# A nanobody against a helical face of FAD synthase

A methionine lay at the centre of this site on Paramecium FAD synthase, with aromatic rings on one side and charged side chains on the other.

Target sequence: MDNQNSQPSTILFQEAIDFLVKIFQIFKFPQIKICFNGGKDATVVLYLAKMALEKLQISREIECIYFKEKQPFPEIIEFMEQQKKALNLQIVECKGCVKENLQNQVQLQAVIMGTRRSDPHGKTLNLISITDNNYPSLLRINPILEWNYSQIWEFIRTFNIPYCSLYDQGYMCLGEVGKTQPDKNYKIGMKPWEFDPQFERQNRE

Starting nanobody: DVQLQASGGGSVQAGGSLRLSCVASQNVLSLLSIGWYRQVPGSQRERVALIQLDDLIYAGSVEGRFTISRDNAKNSIYLQMNNLKPEDSAVYYCRALSAGEYWGQGTQVTVSS

Here is the predicted structure of the unmutated complex.
């Protein structure tokens, strides 16, 4: 596929880690949290953050924030519990209004997110963006903003990163129960990196 | 799970050399990072040397004296420790980062003056 011209992937990974090293030199927990919802993009960000913290010799509980869906897939909840134990995570669950939950996070100054350009609101973002009007002012940190679908799965495959079981069941992105469907070209046994990246967002309402 | 088997510790006079070895249960290139930590009684473990992607990272106290390396064909990393000092005496641990943190058994290094 991209074998001869994909050697820059190590550079891509290193740039994201180095960026997060700089971020963690500025912000300390609980002034910063990692947004983690069990999806593939957030999972990659979590492991990149772990590598950045390792580089800084920060060996504490990793603080995450989860804006819980009204009806999350059970597989997401199961996966998040597995990651909580494996990586020593502290996860603050937020239900309902995002604005109110952010107002209650009085020490929070920045959130690290798995936003990519392919997301609905990702096209105009920068690596560091400020929250919209009507929200508490905080920085959104987008370390994988320029990553594409294939690069997400390349990181996961290269390092044998665990991922939510729904991705082995034809899902290319995850929403909540009833609002996300498997890819129409899914066949039993297909891996998520075998799908055509152009369809990533098409099965999500 | 990643299993790590460390060896090569021992006793040596100050100024001497030792080489530590660590064998991983999987290809070291598939690990997010792998390296050496050490601990003296009453202290926290401190990072000695780390391989993360293509970066080699050393504690300031060992830079220039210790060299970390890897042999991907043998799923191994090594720590060549030269010009050893009594301050280097500690239990040395191999540690890997993957889906979690994994630690090998400690190997004792003792440097006598």
């Amino acid at each position: 596929m991209d074998n001869q011209n994909s050697q820059p992937s190590t550079i891509l990974f290193q740039e994201a880690i180095d960026f997060l090293v700089k971020i963690f030199q500025i912000f300390k927990f609980p002034q910063i949290k990692i947004c983690f919802n069990g999806g593939k993009d957030a999972t990659v960000v979590l492991y990149l953050a772990k590598m950045a913290l390792e580089k800084l010799q920060i060996s504490r509980e990793i603080e995450c924030i989860y804006f819980k869906e009204k009806q999350p897939f059970p597989e997401i909840i199961e996966f998040m519990e597995q990651q909580k134990k494996a990586l020593n995570l502290q996860i603050v669950e937020c239900k309902g209004c995002v604005k109110e939950n952010l107002q209650n996070q009085v020490q929070l100054q920045a959130v690290i997110m798995g936003t990519r350009r392919s997301d609905p609101h990702g096209k105009t973002l920068n690596l560091i963006s400020i929250t919209d009007n009507n929200y508490p002012s905080l920085l959104r940190i987008n370390p994988i903003l320029e990553w594409n679908y294939s690069q997400i799965w390349e990181f996961i495959r290269t390092f044998n990163i665990p991922y939510c079981s729904l991705y082995d069941q034809g899902y290319m992105c995850l929403g909540e129960v009833g609002k996300t469907q498997p890819d129409k070209n899914y066949k039993i046994g297909m891996k998520p990196w075998e799908f055509d990246p152009q369809f990533e967002r098409q099965n999500r309402e | 799970d990643v299993q790590l088997q460390a060896s090569g510790g021992g006793s040596v006079q100050a100024g001497g050399s030792l080489r530590l070895s660590c064998v991983a249960s999987q290809n070291v290139l598939s690990l997010l990072s792998i390296g050496w930590y050490r601990q003296v009684p009453g202290s926290q473990r401190e990072r000695v040397a780390l391989i993360q992607l293509d970066d080699l990272i050393y504690a300031g106290s060992v830079e220039g004296r210790f060299t970390i390396s890897r042999d991907n064909a043998k799923n191994s990393i090594y720590l060549q420790m030269n010009n050893l000092k009594p301050e280097d005496s500690a239990v040395y641990y191999c540690r890997a980062l993957s889906a979690g943190e994994y630690w090998g058994q400690g190997t004792q290094v003792t440097v006598s003056s």

The structures and every effect on binding described here came from computation, not experiment. Numbering is sequential along each chain rather than by an antibody scheme. Mutated positions always belong to the binder, and each variant was built from and compared with the best design so far, the baseline.

## The hydrophobic patch and the CDR3 flank

The first variant changed L to W at position 50 and L to F at position 53, both in CDR2. L50 had rested against target E54, and L53 against target F13, Q14, M51 and F159. Computed binding fell sharply, and no reliable pose emerged. The rings may have been too bulky, though their effects could not be separated.

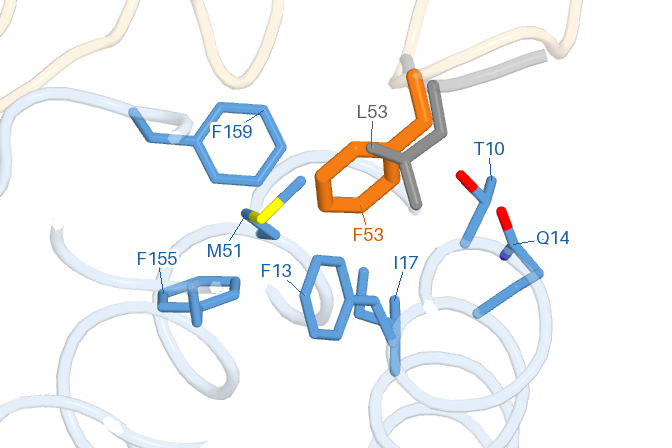
L to F at position 53 near target F13, M51 and F159, overlaid on the earlier pose, with the old side chain gray, the new one orange and target residues blue. The close-ups each come from a single predicted structure, whose polar contacts are dashed; the discussion ignores those that don't recur across predictions.

Next came L to W at position 32 and Q to G at position 52. In CDR1, L32 had touched target Y47, M51, F159 and I161, while Q52 had hydrogen-bonded to target E54 and the M51 backbone. This was expected to be a far weaker binder, and its placement was uncertain. Tryptophan may have crowded the patch, or glycine loosened CDR2.

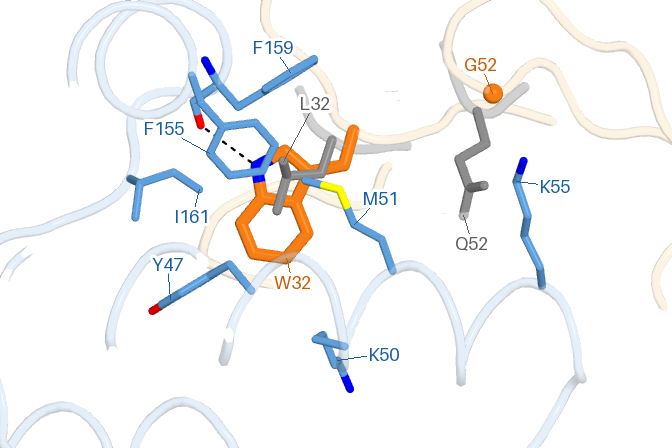
L to W at position 32 and Q to G at position 52, with target Y47, M51 and F159.

In CDR3, L to I at position 97 was paired with E to K at position 101. L97 had lain against target K50, whereas E101 had no lasting contact. Computed binding dropped steeply, with no dependable pose. Both the altered branching and the charge reversal were possible causes.

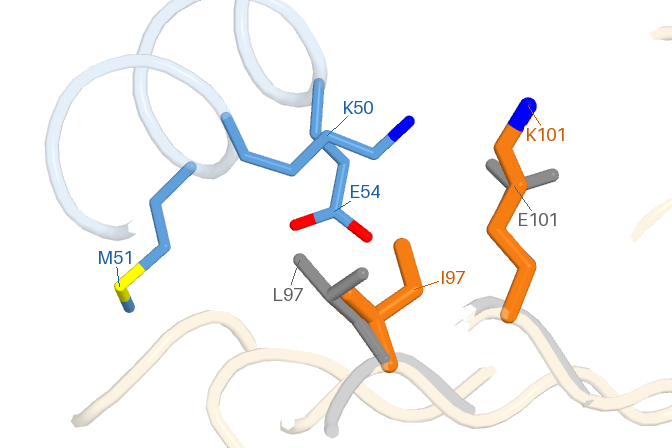
L to I at position 97 and E to K at position 101, overlaid on the earlier pose near target K50 and E54.

Another variant combined L to V at position 31, which had only grazed target F159, with L to K at position 97, the neighbour of target K50. A much weaker binder was predicted, without a settled position on the target. Repulsion between the lysines may have contributed.

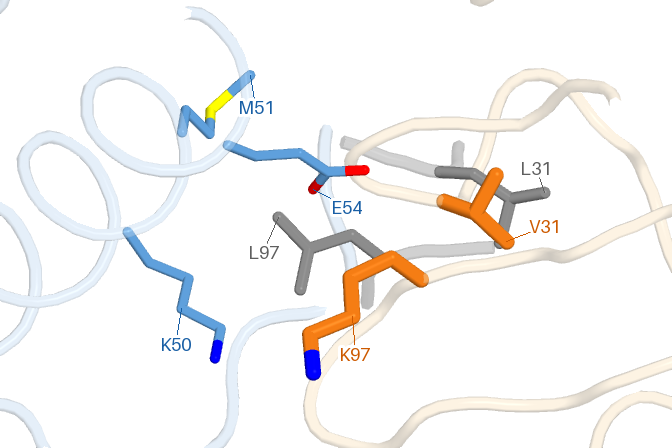
L to K at position 97 and L to V at position 31, with target K50, M51 and E54.

L to W at position 53 was then tried alone, replacing the leucine among target F13, Q14, M51 and F159. Computed binding went down a long way, and the complex could not be modelled with confidence. Together with the earlier phenylalanine, this suggested too little room for a ring.

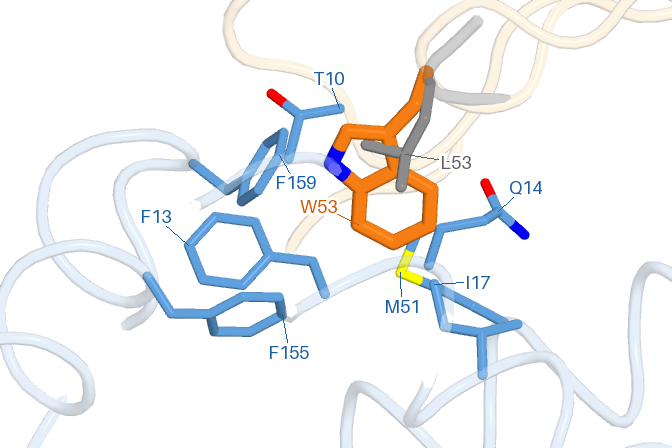
L to W at position 53, overlaid on the earlier pose among target F13, I17, M51 and F159.

E to Q at position 101 removed a negative charge that had no regular partner on the target. The variant was expected to bind far more weakly and had no trustworthy pose. The contacts did not explain this.

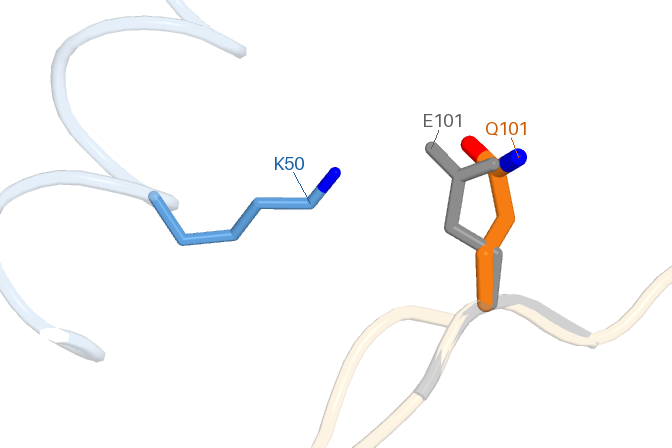
E to Q at position 101, overlaid on the earlier pose with target K50.

CDR1 then received L to S at both positions 31 and 32, one barely reaching target F159 and the other nestled against target Y47, M51, F159 and I161. Computed binding declined heavily, leaving the pose unresolved. Small, polar serines probably could not cover this hydrophobic surface.

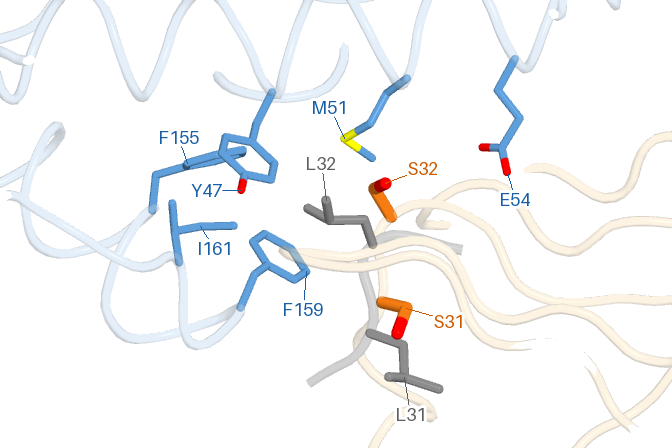
L to S at positions 31 and 32, overlaid on the earlier pose near target Y47, M51 and F159.

## The charged residues and the rim

R to D at position 95 replaced a CDR3 arginine that had formed a salt bridge with target E54, close to target K50. The prediction was for a far weaker binder. D95 found no steady partner, and binder D55 lost its hydrogen bond to target Q14, although new contacts appeared elsewhere with target Y47, Q57 and F159. Target E54 probably repelled the added acid.

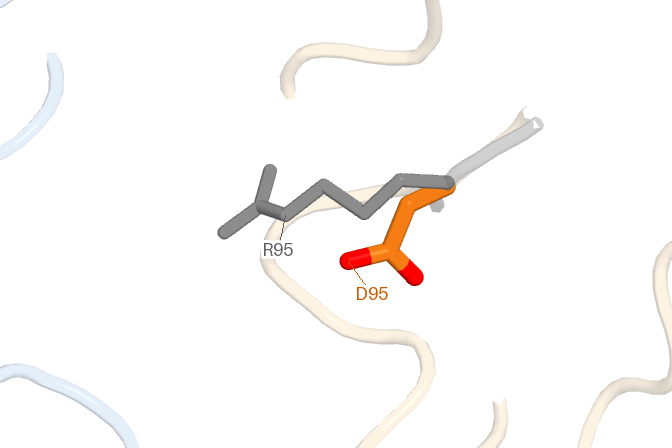
R to D at position 95, with the old binder overlaid on the new pose and no target residue close enough to draw.

L to V at position 32 shortened the side chain on the Y47 and M51 patch, while G to S at position 100 altered a residue that had brushed target A86. Computed binding went down greatly. The nanobody took a different pose, with V32 against target F27, I128 and L139, and S100 hydrogen-bonded to target S137. Valine may have been too short to anchor the original one. After all these variants, the starting design remained the baseline.

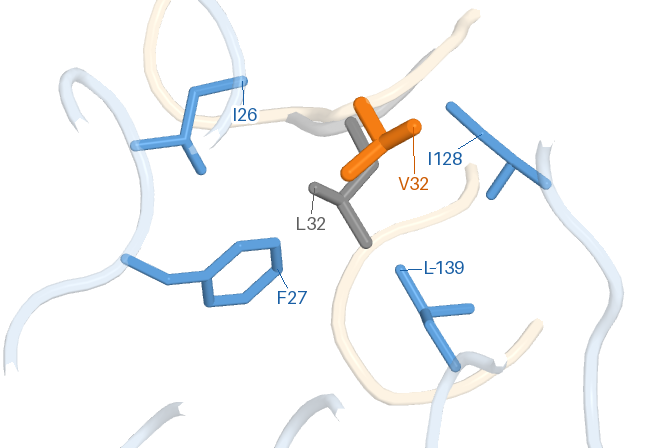
L to V at position 32 near target F27, I128 and L139, with the old binder overlaid on the new pose.

At the rim, S to M at position 30 accompanied D to E at position 54. S30 had skimmed target T158, F159 and N160, and D54 target T10. Computed binding went up, and both mutations entered the baseline. M30 packed against target N160, binder E54 lightly touched target T10 and Q14, and binder L53 reached target I17. Longer side chains may have improved the fit, but neither could be credited alone.

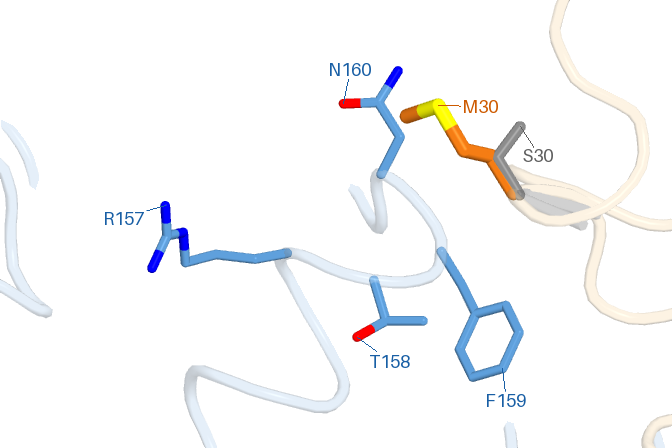
S to M at position 30, beside target T158, F159 and N160.

D to E at position 55 lengthened an acid that had paired with target K55, near the like-charged target D18. This was expected to be a stronger binder and became the baseline. E55 kept both neighbours and restored a hydrogen bond to target Q14, present at the start but absent from the preceding baseline. The extra methylene probably helped it reach Q14 and K55 together.

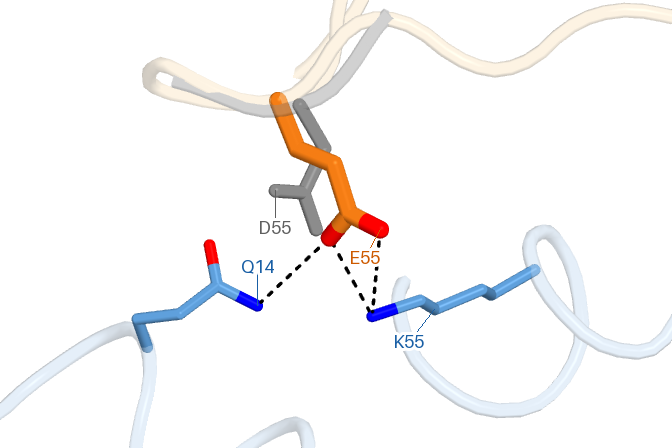
D to E at position 55, with target Q14 and K55.

M to T at position 30 and R to N at position 95 replaced the partners of target N160 and E54, respectively. Computed binding held about steady, so the baseline stayed. Both new residues made only glancing contact, while binder L97 packed against target E54 and binder E101 came near that same acid. The salt bridge thus seemed dispensable in this combination, and the earlier aspartate's trouble was more likely its charge.

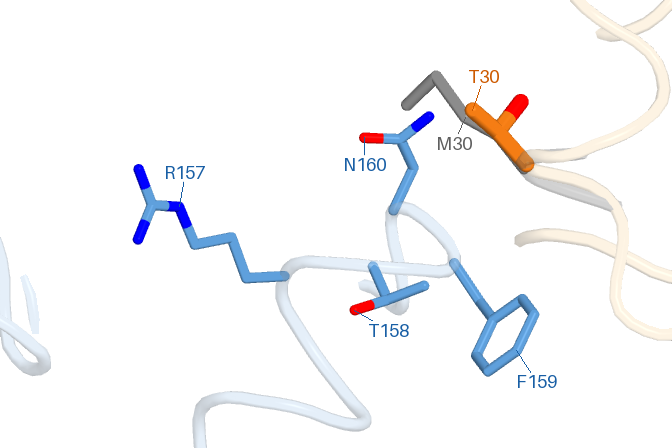
M to T at position 30, beside target T158, F159 and N160.

The following variant carried E to T at position 54, formerly just touching target T10, and L to D at position 97, formerly against target K50. Computed binding went down, and the pair was set aside. T54 grazed target Q14. D97 formed a salt bridge with target K50 but sat near target E54, while binder Q52 lost its bond to that glutamate and binder L53 left target M51. Repulsion and lost packing may have outweighed the new ion pair.

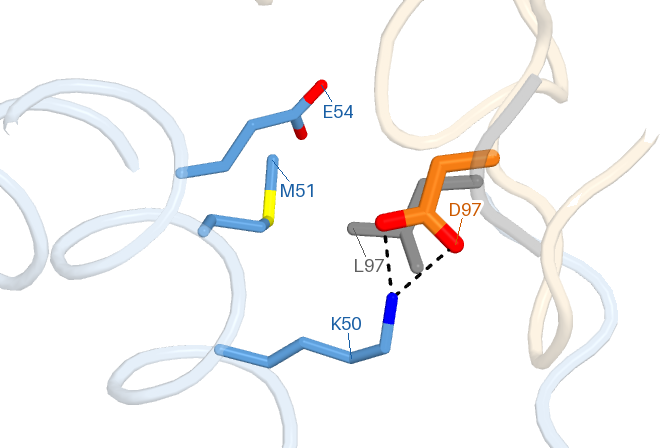
L to D at position 97, with target K50, M51 and E54.

## Around target Y47 and M51

L to D at position 32 was combined with A to P at position 99. L32 had covered target Y47, M51, F155, F159 and I161, while A99 had touched target P162 and made a backbone hydrogen bond to target Y47. A far weaker binder was expected, and neither mutation was kept. P99 retained its predecessor's contacts, but D32 held only M51 and F159, and binder S33 and Q52 lost their bonds to target E54. A charge in the hydrophobic patch was the likelier cause.

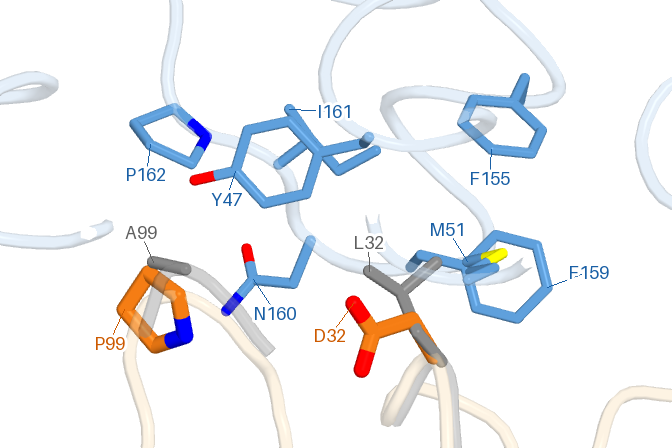
L to D at position 32 and A to P at position 99, with target Y47, M51, F159 and P162.

Q to L at position 52 replaced the glutamine bonded to target E54 and the M51 backbone, and A to V at position 99 enlarged the residue beside target Y47 and P162. Computed binding rose, and both mutations were kept. L52 packed against target I17 and M51, V99 against target Y47 and P162, and L97 reached target E54. The old residues' hydrogen bonds disappeared, as did L32's contacts with target F155 and I161 and L50's with target E54. Added hydrophobic contact probably outweighed these losses, though each mutation's share was unknown.

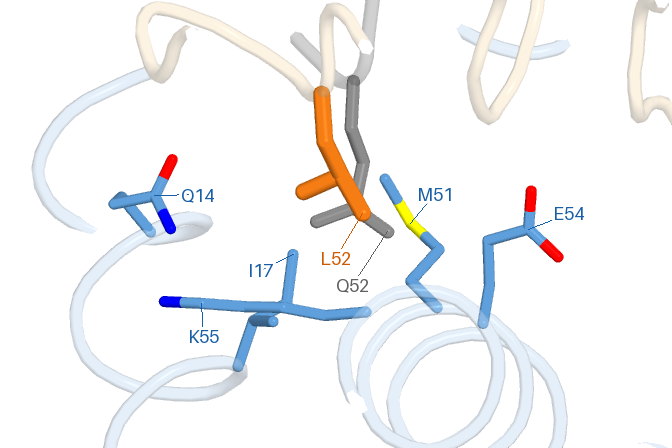
Q to L at position 52, with target I17, M51 and E54.

## What the site wants

The best design carried M30, L52, E54, E55 and V99. It had a confidently modelled interface and was expected to be a far stronger binder than the start.

Final nanobody: DVQLQASGGGSVQAGGSLRLSCVASQNVLMLLSIGWYRQVPGSQRERVALILLEELIYAGSVEGRFTISRDNAKNSIYLQMNNLKPEDSAVYYCRALSVGEYWGQGTQVTVSS

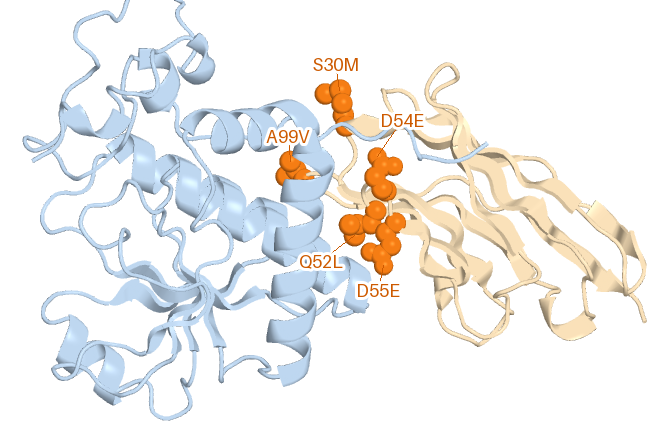
The final complex, with the target pale blue, the binder pale orange and side chains differing from the start as orange spheres.

The predictions favored aliphatic side chains around target M51: leucines at binder positions 32, 52 and 53, together covering it and target F13, I17, Y47 and F159. Leucine at 97 suited target K50 and E54, and valine at 99 suited target Y47 and P162.

At the polar edge, they favored glutamate at binder position 55, reaching target Q14 and K55. Binder S33 and R47 supplied hydrogen bonds to target E54, and binder I57 rested on target K55. Positions 30 and 95 allowed some latitude.

They disfavored tryptophan at binder position 53, aspartate at 95 and, for unexplained reasons, loss of the acid at 101. Every variant replacing binder L32 or L97 also had weaker computed binding, though each carried a second mutation.